Designing a nanobody against a bacterial YggS family pyridoxal phosphate-dependent enzyme

The target, a YggS family enzyme: MQEARAKIPLLPSHLRWHFIGHLQKNKIRHALPLFEMIHSVDSLGLAQAIDRIAQEDGLHLRILLEVNVAGEGSKFGFKTTTLRAELESLLMLSRLSIEGLMCIPPLAEEPEASRRYFVELRELRDAIEKEFQVKLPQLSMGMTNDYSVAVEEGATLVRVGTAIFGERRRRNTD

The starting nanobody, numbered sequentially along its chain: QVQLQESGGGLVQAGGSLRLSCAASGNSYRIYVMGWYRQAPGKEREFVAAISRSGNTKYADSVKGRFTISRDNAKNTVYLQMNSLKPEDTAVYYCASNNGRYWGQGTQVTVSS

Predicted complex (target, then binder):
Amino acid sequence: MQEARAKIPLLPSHLRWHFIGHLQKNKIRHALPLFEMIHSVDSLGLAQAIDRIAQEDGLHLRILLEVNVAGEGSKFGFKTTTLRAELESLLMLSRLSIEGLMCIPPLAEEPEASRRYFVELRELRDAIEKEFQVKLPQLSMGMTNDYSVAVEEGATLVRVGTAIFGERRRRNTD
Amino acid sequence: QVQLQESGGGLVQAGGSLRLSCAASGNSYRIYVMGWYRQAPGKEREFVAAISRSGNTKYADSVKGRFTISRDNAKNTVYLQMNSLKPEDTAVYYCASNNGRYWGQGTQVTVSS
Repeated sequence: MQEARAKIPLLPSHLRWHFIGHLQKNKIRHALPLFEMIHSVDSLGLAQAIDRIAQEDGLHLRILLEVNVAGEGSKFGFKTTTLRAELESLLMLSRLSIEGLMCIPPLAEEPEASRRYFVELRELRDAIEKEFQVKLPQLSMGMTNDYSVAVEEGATLVRVGTAIFGERRRRNTD
Repeated sequence: QVQLQESGGGLVQAGGSLRLSCAASGNSYRIYVMGWYRQAPGKEREFVAAISRSGNTKYADSVKGRFTISRDNAKNTVYLQMNSLKPEDTAVYYCASNNGRYWGQGTQVTVSS
């Protein structure tokens, strides 16, 4: 977040910035004008906070919903049952465009070990589209070591940002 | 695959009322959220009201207390009752579903002073 605030003015203006890290509620107002899309929306409470600040500041935001495909091993991301139960409330938020889903599966030595998580995310997206009659075109999944597997399973956005910003916070380091 | 058709727009004097309707057809049994947006000339499209399949509602601050959204799930129709209309309410009103995945063609509401 603070690193992005320092770097964005120094970089080419045609770059499209996406926020993937954990977004603390007290940082929302500073993040919203910097990023085209926020991938890490992982609770109704966070989505509601973003919506309220976007309304106050006259913004419309594109978001992805982060899903916890790994289960008990991580504290981030919607559980799938919670996402389905709360999706109607998320769809009621007028300043947010929900464009898809995101996951960060557990780190694995072999890229093929991540495939099942990418399949799970895609299948969840497809089920939600059918059940709620929404269009969710984006699947943000896959990183430097497994993006080829993710693309085979339908990824539309991959994350290879360590070359630009250095080391990123790992999903389960805290 | 979902079609939305608005009706009920027109010309009304300030202080008057109009009721807008939006009928959904096609594969509409899965529309969970329906709502209304409006756009005045030269302005951004703005949110007016929304209603979920379960009856939960949300309103823009500018219309609270004057507008009421309601829904007939059996007819797949949503209504916007607009009371105490002001010239500032003049706009094209669009029915929308599921955060704007489907839009109607719009109906003009003109409030004369």

All structures and outcomes here are computed from models of the binding interface, and none is measured.

What happens when the binder takes the swap Gly100→Arg in its CDR3 loop?

Prediction: The design outperforms the starting nanobody in silico and becomes the template, the best design so far, on which new swaps are made. Glycine has no steady contact, whereas arginine hydrogen-bonds to the backbone of target Leu96. Binder Asn99 also gains a hydrogen bond to the backbone of target Ile98, so CDR3 probably sits more securely along this strand.

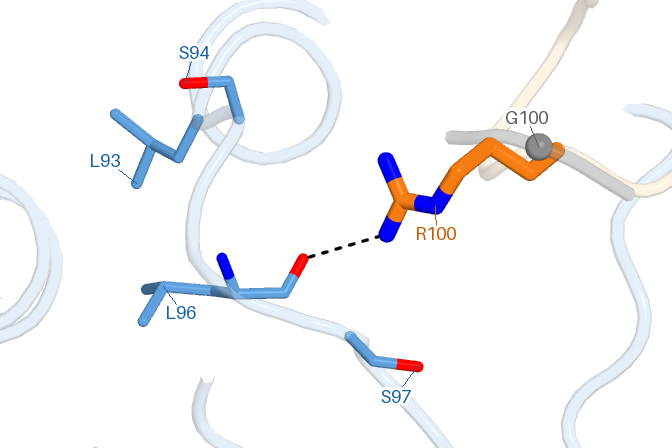
Gly100→Arg is shown with the old residue gray, the new side chain orange, and target Leu93, Ser94, Leu96 and Ser97 blue. Dashes in these pictures mark polar contacts in a single prediction; the discussion ignores those that don't recur across predictions.

How does the neighbouring CDR3 swap Asn99→Phe fare?

Prediction: The modelled interaction gets much weaker. Asparagine rests against target Leu91 and Val134 while hydrogen-bonding to the Ile98 backbone. With phenylalanine, the binder cannot be placed reliably. The ring cannot make that bond and may be too bulky.

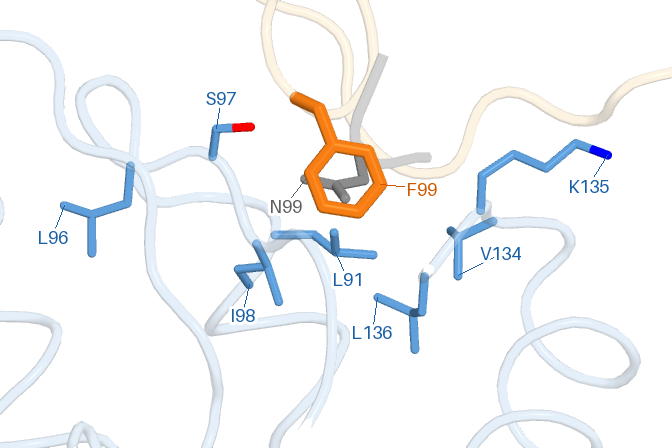
Asn99→Phe appears among target residues including Leu91, Ile98 and Val134.

What follows from combining Ala50→Gly, Ser52→Asn and Asn56→Pro in CDR2 with Asn98→Pro in CDR3?

Prediction: This design underperforms the template in silico. The CDR2 positions lose most of their contact with target Met92, and Pro98 lacks asparagine's hydrogen bond to the backbone of target Phe132. Binder Arg30 and Arg101 also lose bonds to the target backbone. These losses seem to outweigh a new salt bridge from binder Glu44 to target Arg95, though no single swap can be blamed.

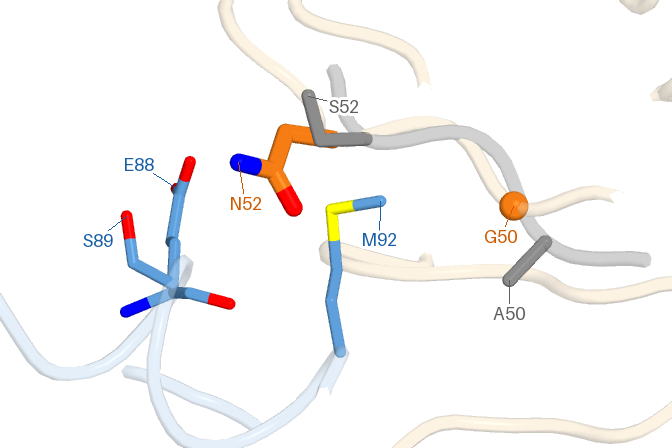
Ser52→Asn and Ala50→Gly are drawn with target Glu88, Ser89 and Met92.

What does Ser52→His do in CDR2?

Prediction: It is predicted to diminish binding sharply. The small serine fits against target Glu88 and Met92, while the histidine design yields no trustworthy complex. There is probably too little room for a ring beside this helix.

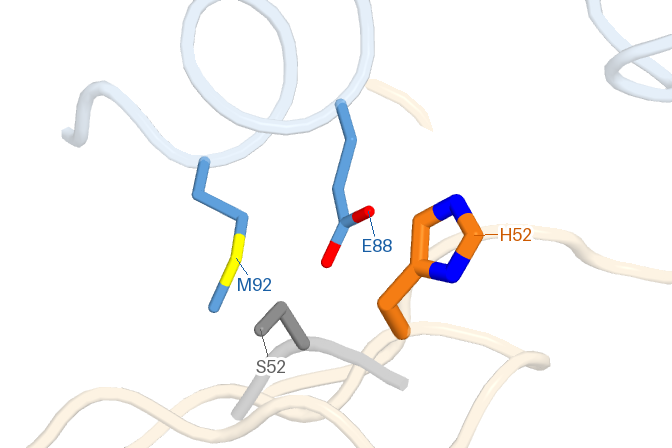
Ser52→His is shown beside target Glu88 and Met92.

How does Arg100→Tyr in CDR3 compare with the template?

Prediction: The modelled interaction gets weaker. Tyrosine trades the bond to target Leu96 for hydrogen bonds to the backbone of target Leu93, Ser94 and Arg95, and lies along Ser94 through Ser97. Meanwhile, binder Arg101 loses its hold on target Val134, and binder Arg30 its bond to target Lys130. Richer contact at one position may come at a greater cost elsewhere.

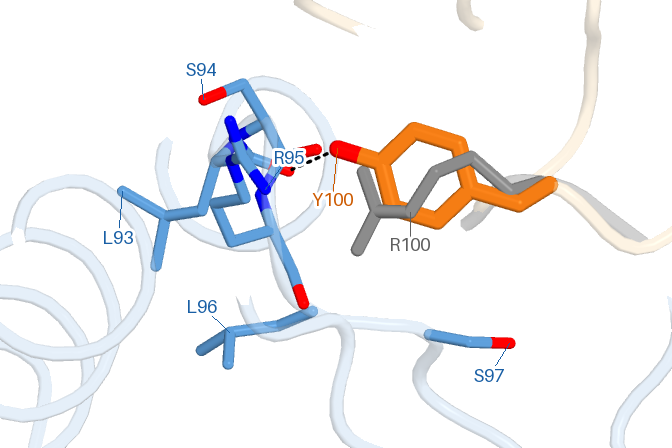
Arg100→Tyr appears with target Leu93 through Ser97, the old binder laid onto the new pose.

What if Val33→Ile in CDR1 accompanies Asn98→Tyr, Arg100→Leu and Tyr102→Phe in CDR3?

Prediction: The combination is predicted to diminish binding. Ile33 keeps valine's contacts with target Leu91 and Met92. Tyr98 bonds to the backbone of target Ile98 instead of Phe132, and touches Leu91 and Val134. Leu100 and Phe102 give up hydrogen bonds to target Leu96 and Gln133, respectively. Removing those polar groups may hurt, but the effects cannot be separated.

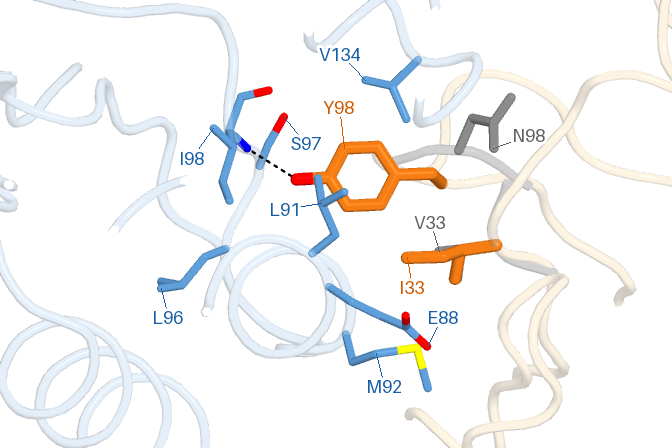
Asn98→Tyr and Val33→Ile are drawn with target residues including Leu91, Met92, Ile98 and Val134, the old binder overlaid on the new pose.

What is the effect of Asn27→Gln in CDR1?

Prediction: The design performs about the same in silico, so the template stays. Asparagine only grazes target Gln133, and glutamine has no lasting contact. This position appears too peripheral for a slightly longer side chain to matter.

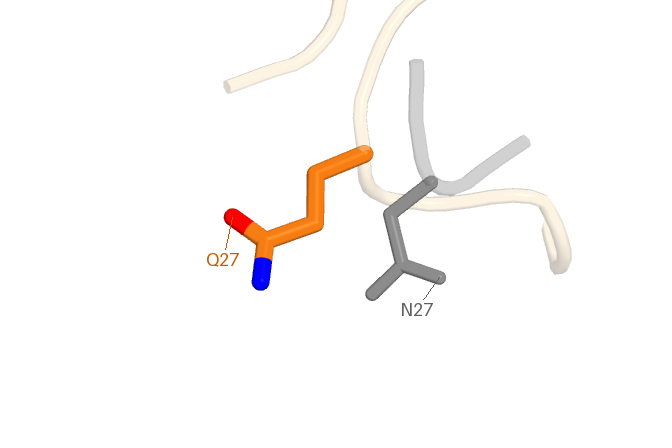
Asn27→Gln is shown with the old binder laid onto the new pose and no target residue near enough to draw.

What comes of Arg53→Trp in CDR2?

Prediction: The modelled interaction gets stronger, and Trp53 joins Arg100 in the template. Arginine only brushes target Glu88, whereas Trp53 hydrogen-bonds to it through its own backbone. Binder Ser52 gains a bond to the same glutamate, and binder Tyr32 settles against it, although binder Arg30 loses its contacts. The benefit may come from how the loops sit around Glu88 more than from the ring itself.

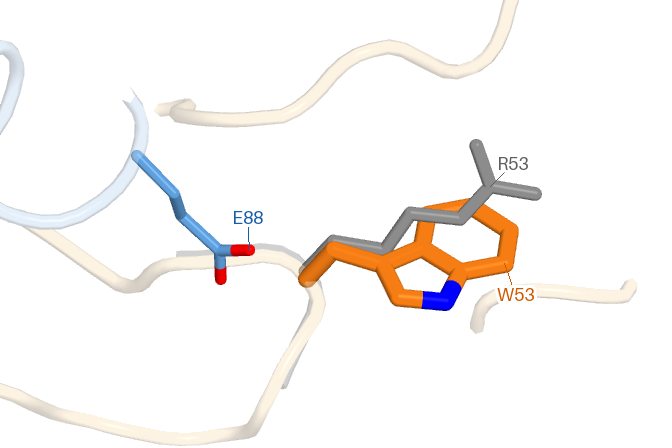
Arg53→Trp is pictured beside target Glu88.

How does a design with Arg30→Thr in CDR1, Asn56→Leu and Lys58→Arg in CDR2, and Asn99→Thr in CDR3 perform?

Prediction: It underperforms in silico by a wide margin. Arg58 keeps the salt bridge to target Asp51 and adds a bond to the Met92 backbone, Leu56 meets target Glu88, and Thr30 makes only faint contact. However, Thr99 loses asparagine's close packing and its bond to target Ile98, and binder Trp53 loses its bond to Glu88. Position 99 is a plausible cause, given the phenylalanine result, but this design does not isolate it.

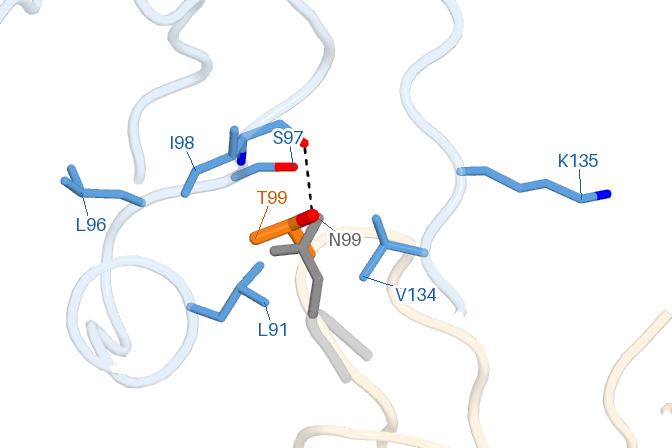
Asn99→Thr is shown with target residues including Leu91, Leu96, Ser97 and Ile98.

What happens with Ser52→Thr in CDR2?

Prediction: The swap is predicted to diminish binding. Threonine still lies against target Glu88 and Met92 but lacks serine's hydrogen bond to the glutamate. Binder Ser54 also loses its backbone bond to Glu88, and binder Ala50 its contact with Met92. In this template, the extra methyl group may nudge the loop out of place.

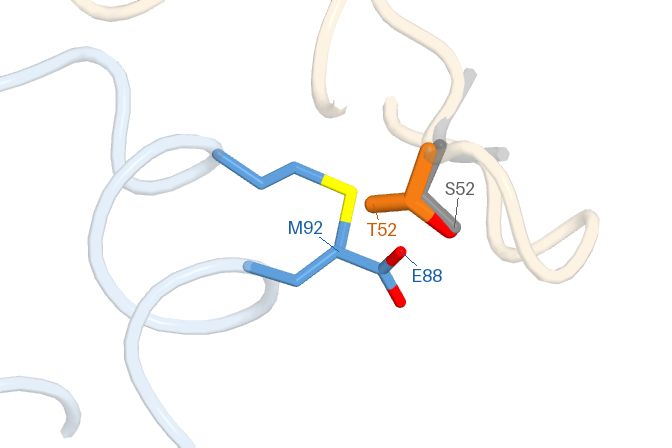
Ser52→Thr is drawn next to target Glu88 and Met92.

How does the interface respond to Val33→Glu in CDR1?

Prediction: The modelled interaction becomes far weaker. Valine nestles against the hydrophobic target residues Leu91 and Met92, while glutamate leaves the binder without a dependable placement. Burying a negative charge here, close to target Glu88, is likely to be costly.

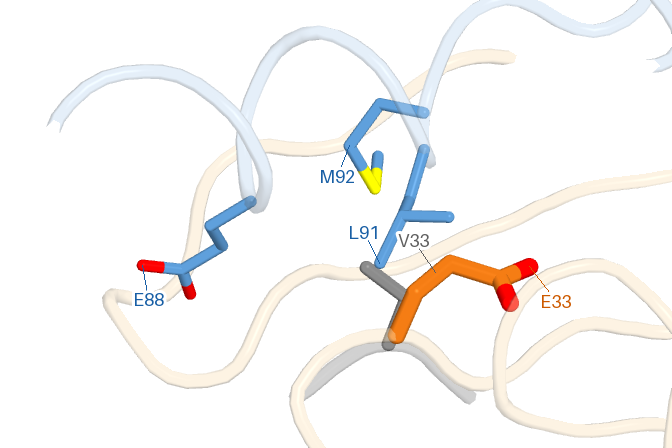
Val33→Glu appears with target Glu88, Leu91 and Met92.

What does Ser54→Asp bring to CDR2?

Prediction: A large drop in binding is predicted. Serine hydrogen-bonds to target Glu88 through both backbone and side chain, and no convincing complex emerges with aspartate. Replacing a hydroxyl donor with a carboxylate probably repels the glutamate.

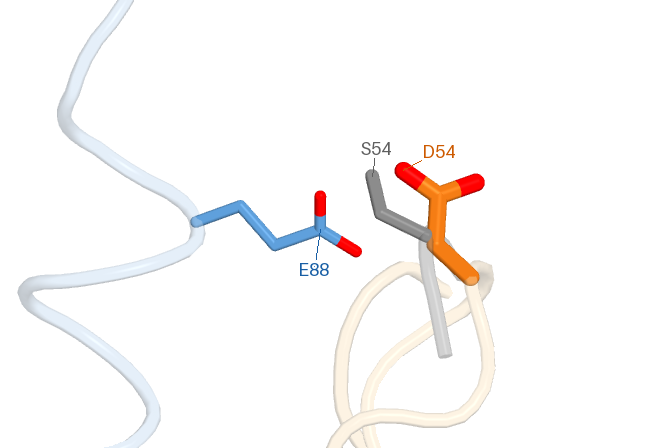
Ser54→Asp is shown near target Glu88.

What if CDR3 takes the swap Arg100→Gly?

Prediction: The design underperforms in silico. The hydrogen bond to the backbone of target Leu96 disappears, and glycine offers nothing in its place. This reversal suggests that arginine still contributes with Trp53 present.

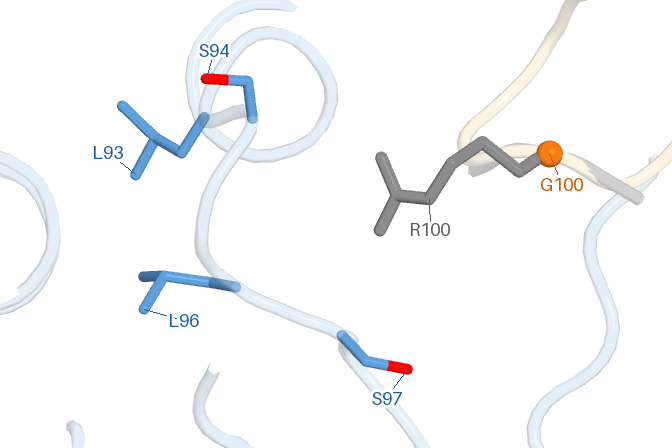
Arg100→Gly is pictured with target Leu93, Ser94, Leu96 and Ser97.

How does Val33→Phe in CDR1 fare?

Prediction: It is predicted to diminish binding greatly. Valine's fit against target Leu91 and Met92 gives way to a complex too uncertain to interpret. Phenylalanine is also hydrophobic, so its size and shape are the likely problem.

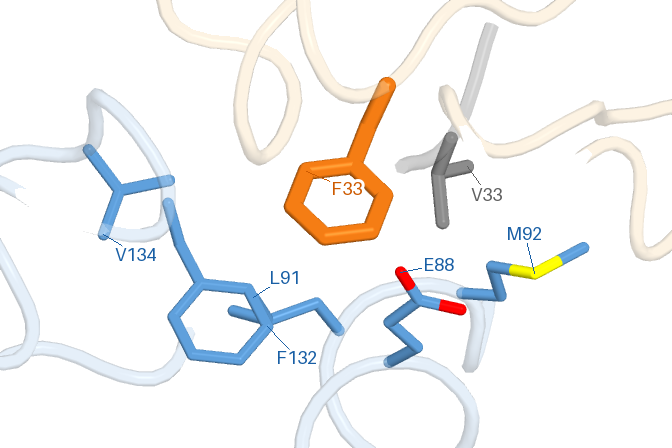
Val33→Phe is drawn among target Glu88, Leu91, Met92, Phe132 and Val134.

What results from Arg101→Gln in CDR3?

Prediction: The swap is predicted to boost binding and enters the template. Arginine lies along target Gln133, Val134 and Lys135, bonding to the Val134 backbone. Glutamine touches Lys135 and bonds to its backbone instead. Binder Asn98 and Arg100 gain bonds to the backbone of target Gln133 and Leu93, respectively. Removing a positive charge beside the lysine may let CDR3 settle more comfortably.

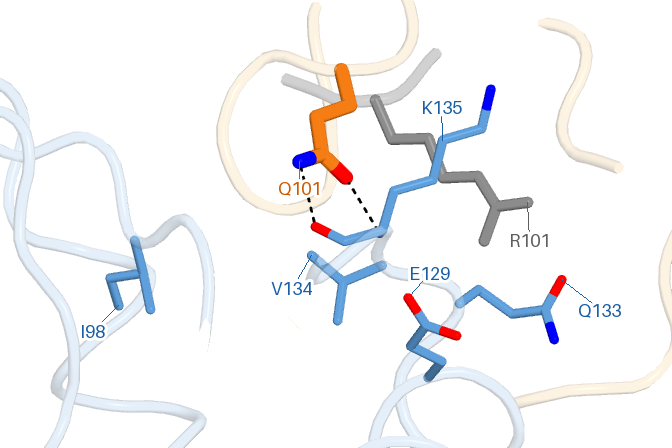
Arg101→Gln appears with target residues including Gln133, Val134 and Lys135.

Where does Thr57→Val in CDR2 leave the design?

Prediction: The modelled interaction is essentially unchanged, and the template keeps threonine. Both side chains merely skim target Met92, so exchanging a hydroxyl for a methyl group seems to matter little here.

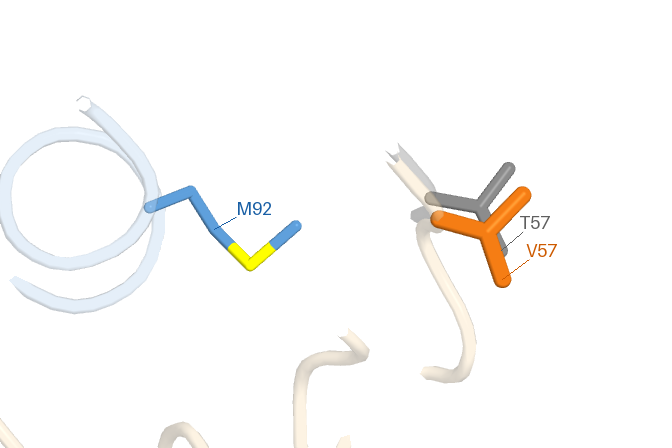
Thr57→Val is shown with target Met92.

What happens when Tyr32→Thr in CDR1, Ser52→Thr and Trp53→Ser in CDR2, and Asn98→Ala in CDR3 come together?

Prediction: This design outperforms the template in silico and replaces it. Thr32 gives up tyrosine's contact with target Glu88, but bonds to the backbone of target Phe132 and rests against Phe132 and Gln133. Ala98 loses asparagine's bonds to that stretch of backbone and touches target Val134. Ser53 keeps its backbone bond to Glu88 and adds a side-chain bond, while binder positions 52 and 54 lose theirs. Thr32 and Ser53 may thus take over bonding roles from other residues. That could explain why Thr52, unfavorable alone, is tolerated here, but no single swap can be credited.

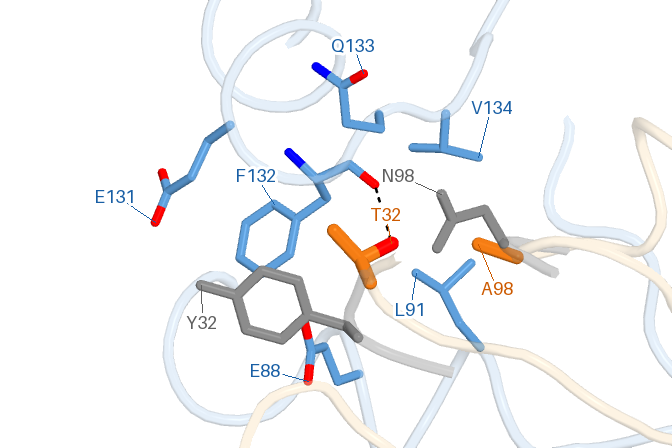
Tyr32→Thr and Asn98→Ala are drawn with target residues including Glu88, Phe132, Gln133 and Val134.

That design is the best overall and far outperforms the starting nanobody in silico. Relative to the start, it carries Tyr32→Thr, Ser52→Thr, Arg53→Ser, Asn98→Ala, Gly100→Arg and Arg101→Gln.

Its sequence: QVQLQESGGGLVQAGGSLRLSCAASGNSYRITVMGWYRQAPGKEREFVAAITSSGNTKYADSVKGRFTISRDNAKNTVYLQMNSLKPEDTAVYYCASANRQYWGQGTQVTVSS

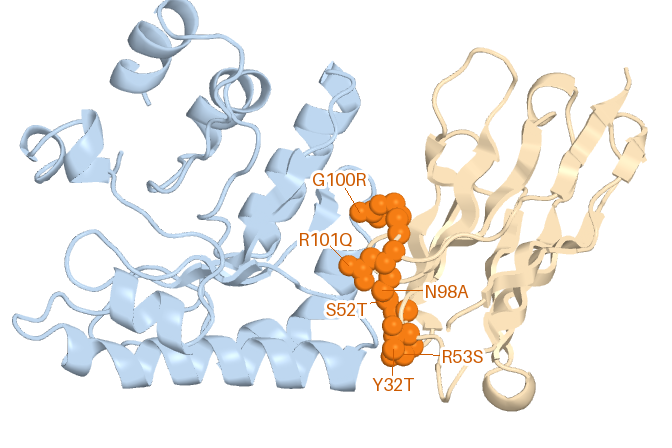
The whole final complex shows the target in pale blue and the binder in pale orange, with side chains that differ from the start as orange spheres.

Against this target, the predictions favor a CDR3 whose polar side chains reach exposed backbone: Asn99 to target Ile98, Arg100 to target Leu96, and a neutral Gln101 to target Lys135. In CDR1, Thr32 does the same at target Phe132, in combination with a small Ala98 against target Val134. The target helix bearing Glu88, Leu91 and Met92 suits compact binder residues, with Val33 and Ala50 for hydrophobic contact and small hydroxyl side chains at positions 52 to 54, arranged so that the loop donates hydrogen bonds to Glu88. The best model also retains binder Lys58 paired with target Asp51, and binder Phe47 against target Ser94.

The predictions disfavor aromatic rings at binder positions 33, 52 and 99, negative charges at 33 and 54, and glycine or tyrosine in place of Arg100. Conservative swaps at 27 and 57 make little computed difference.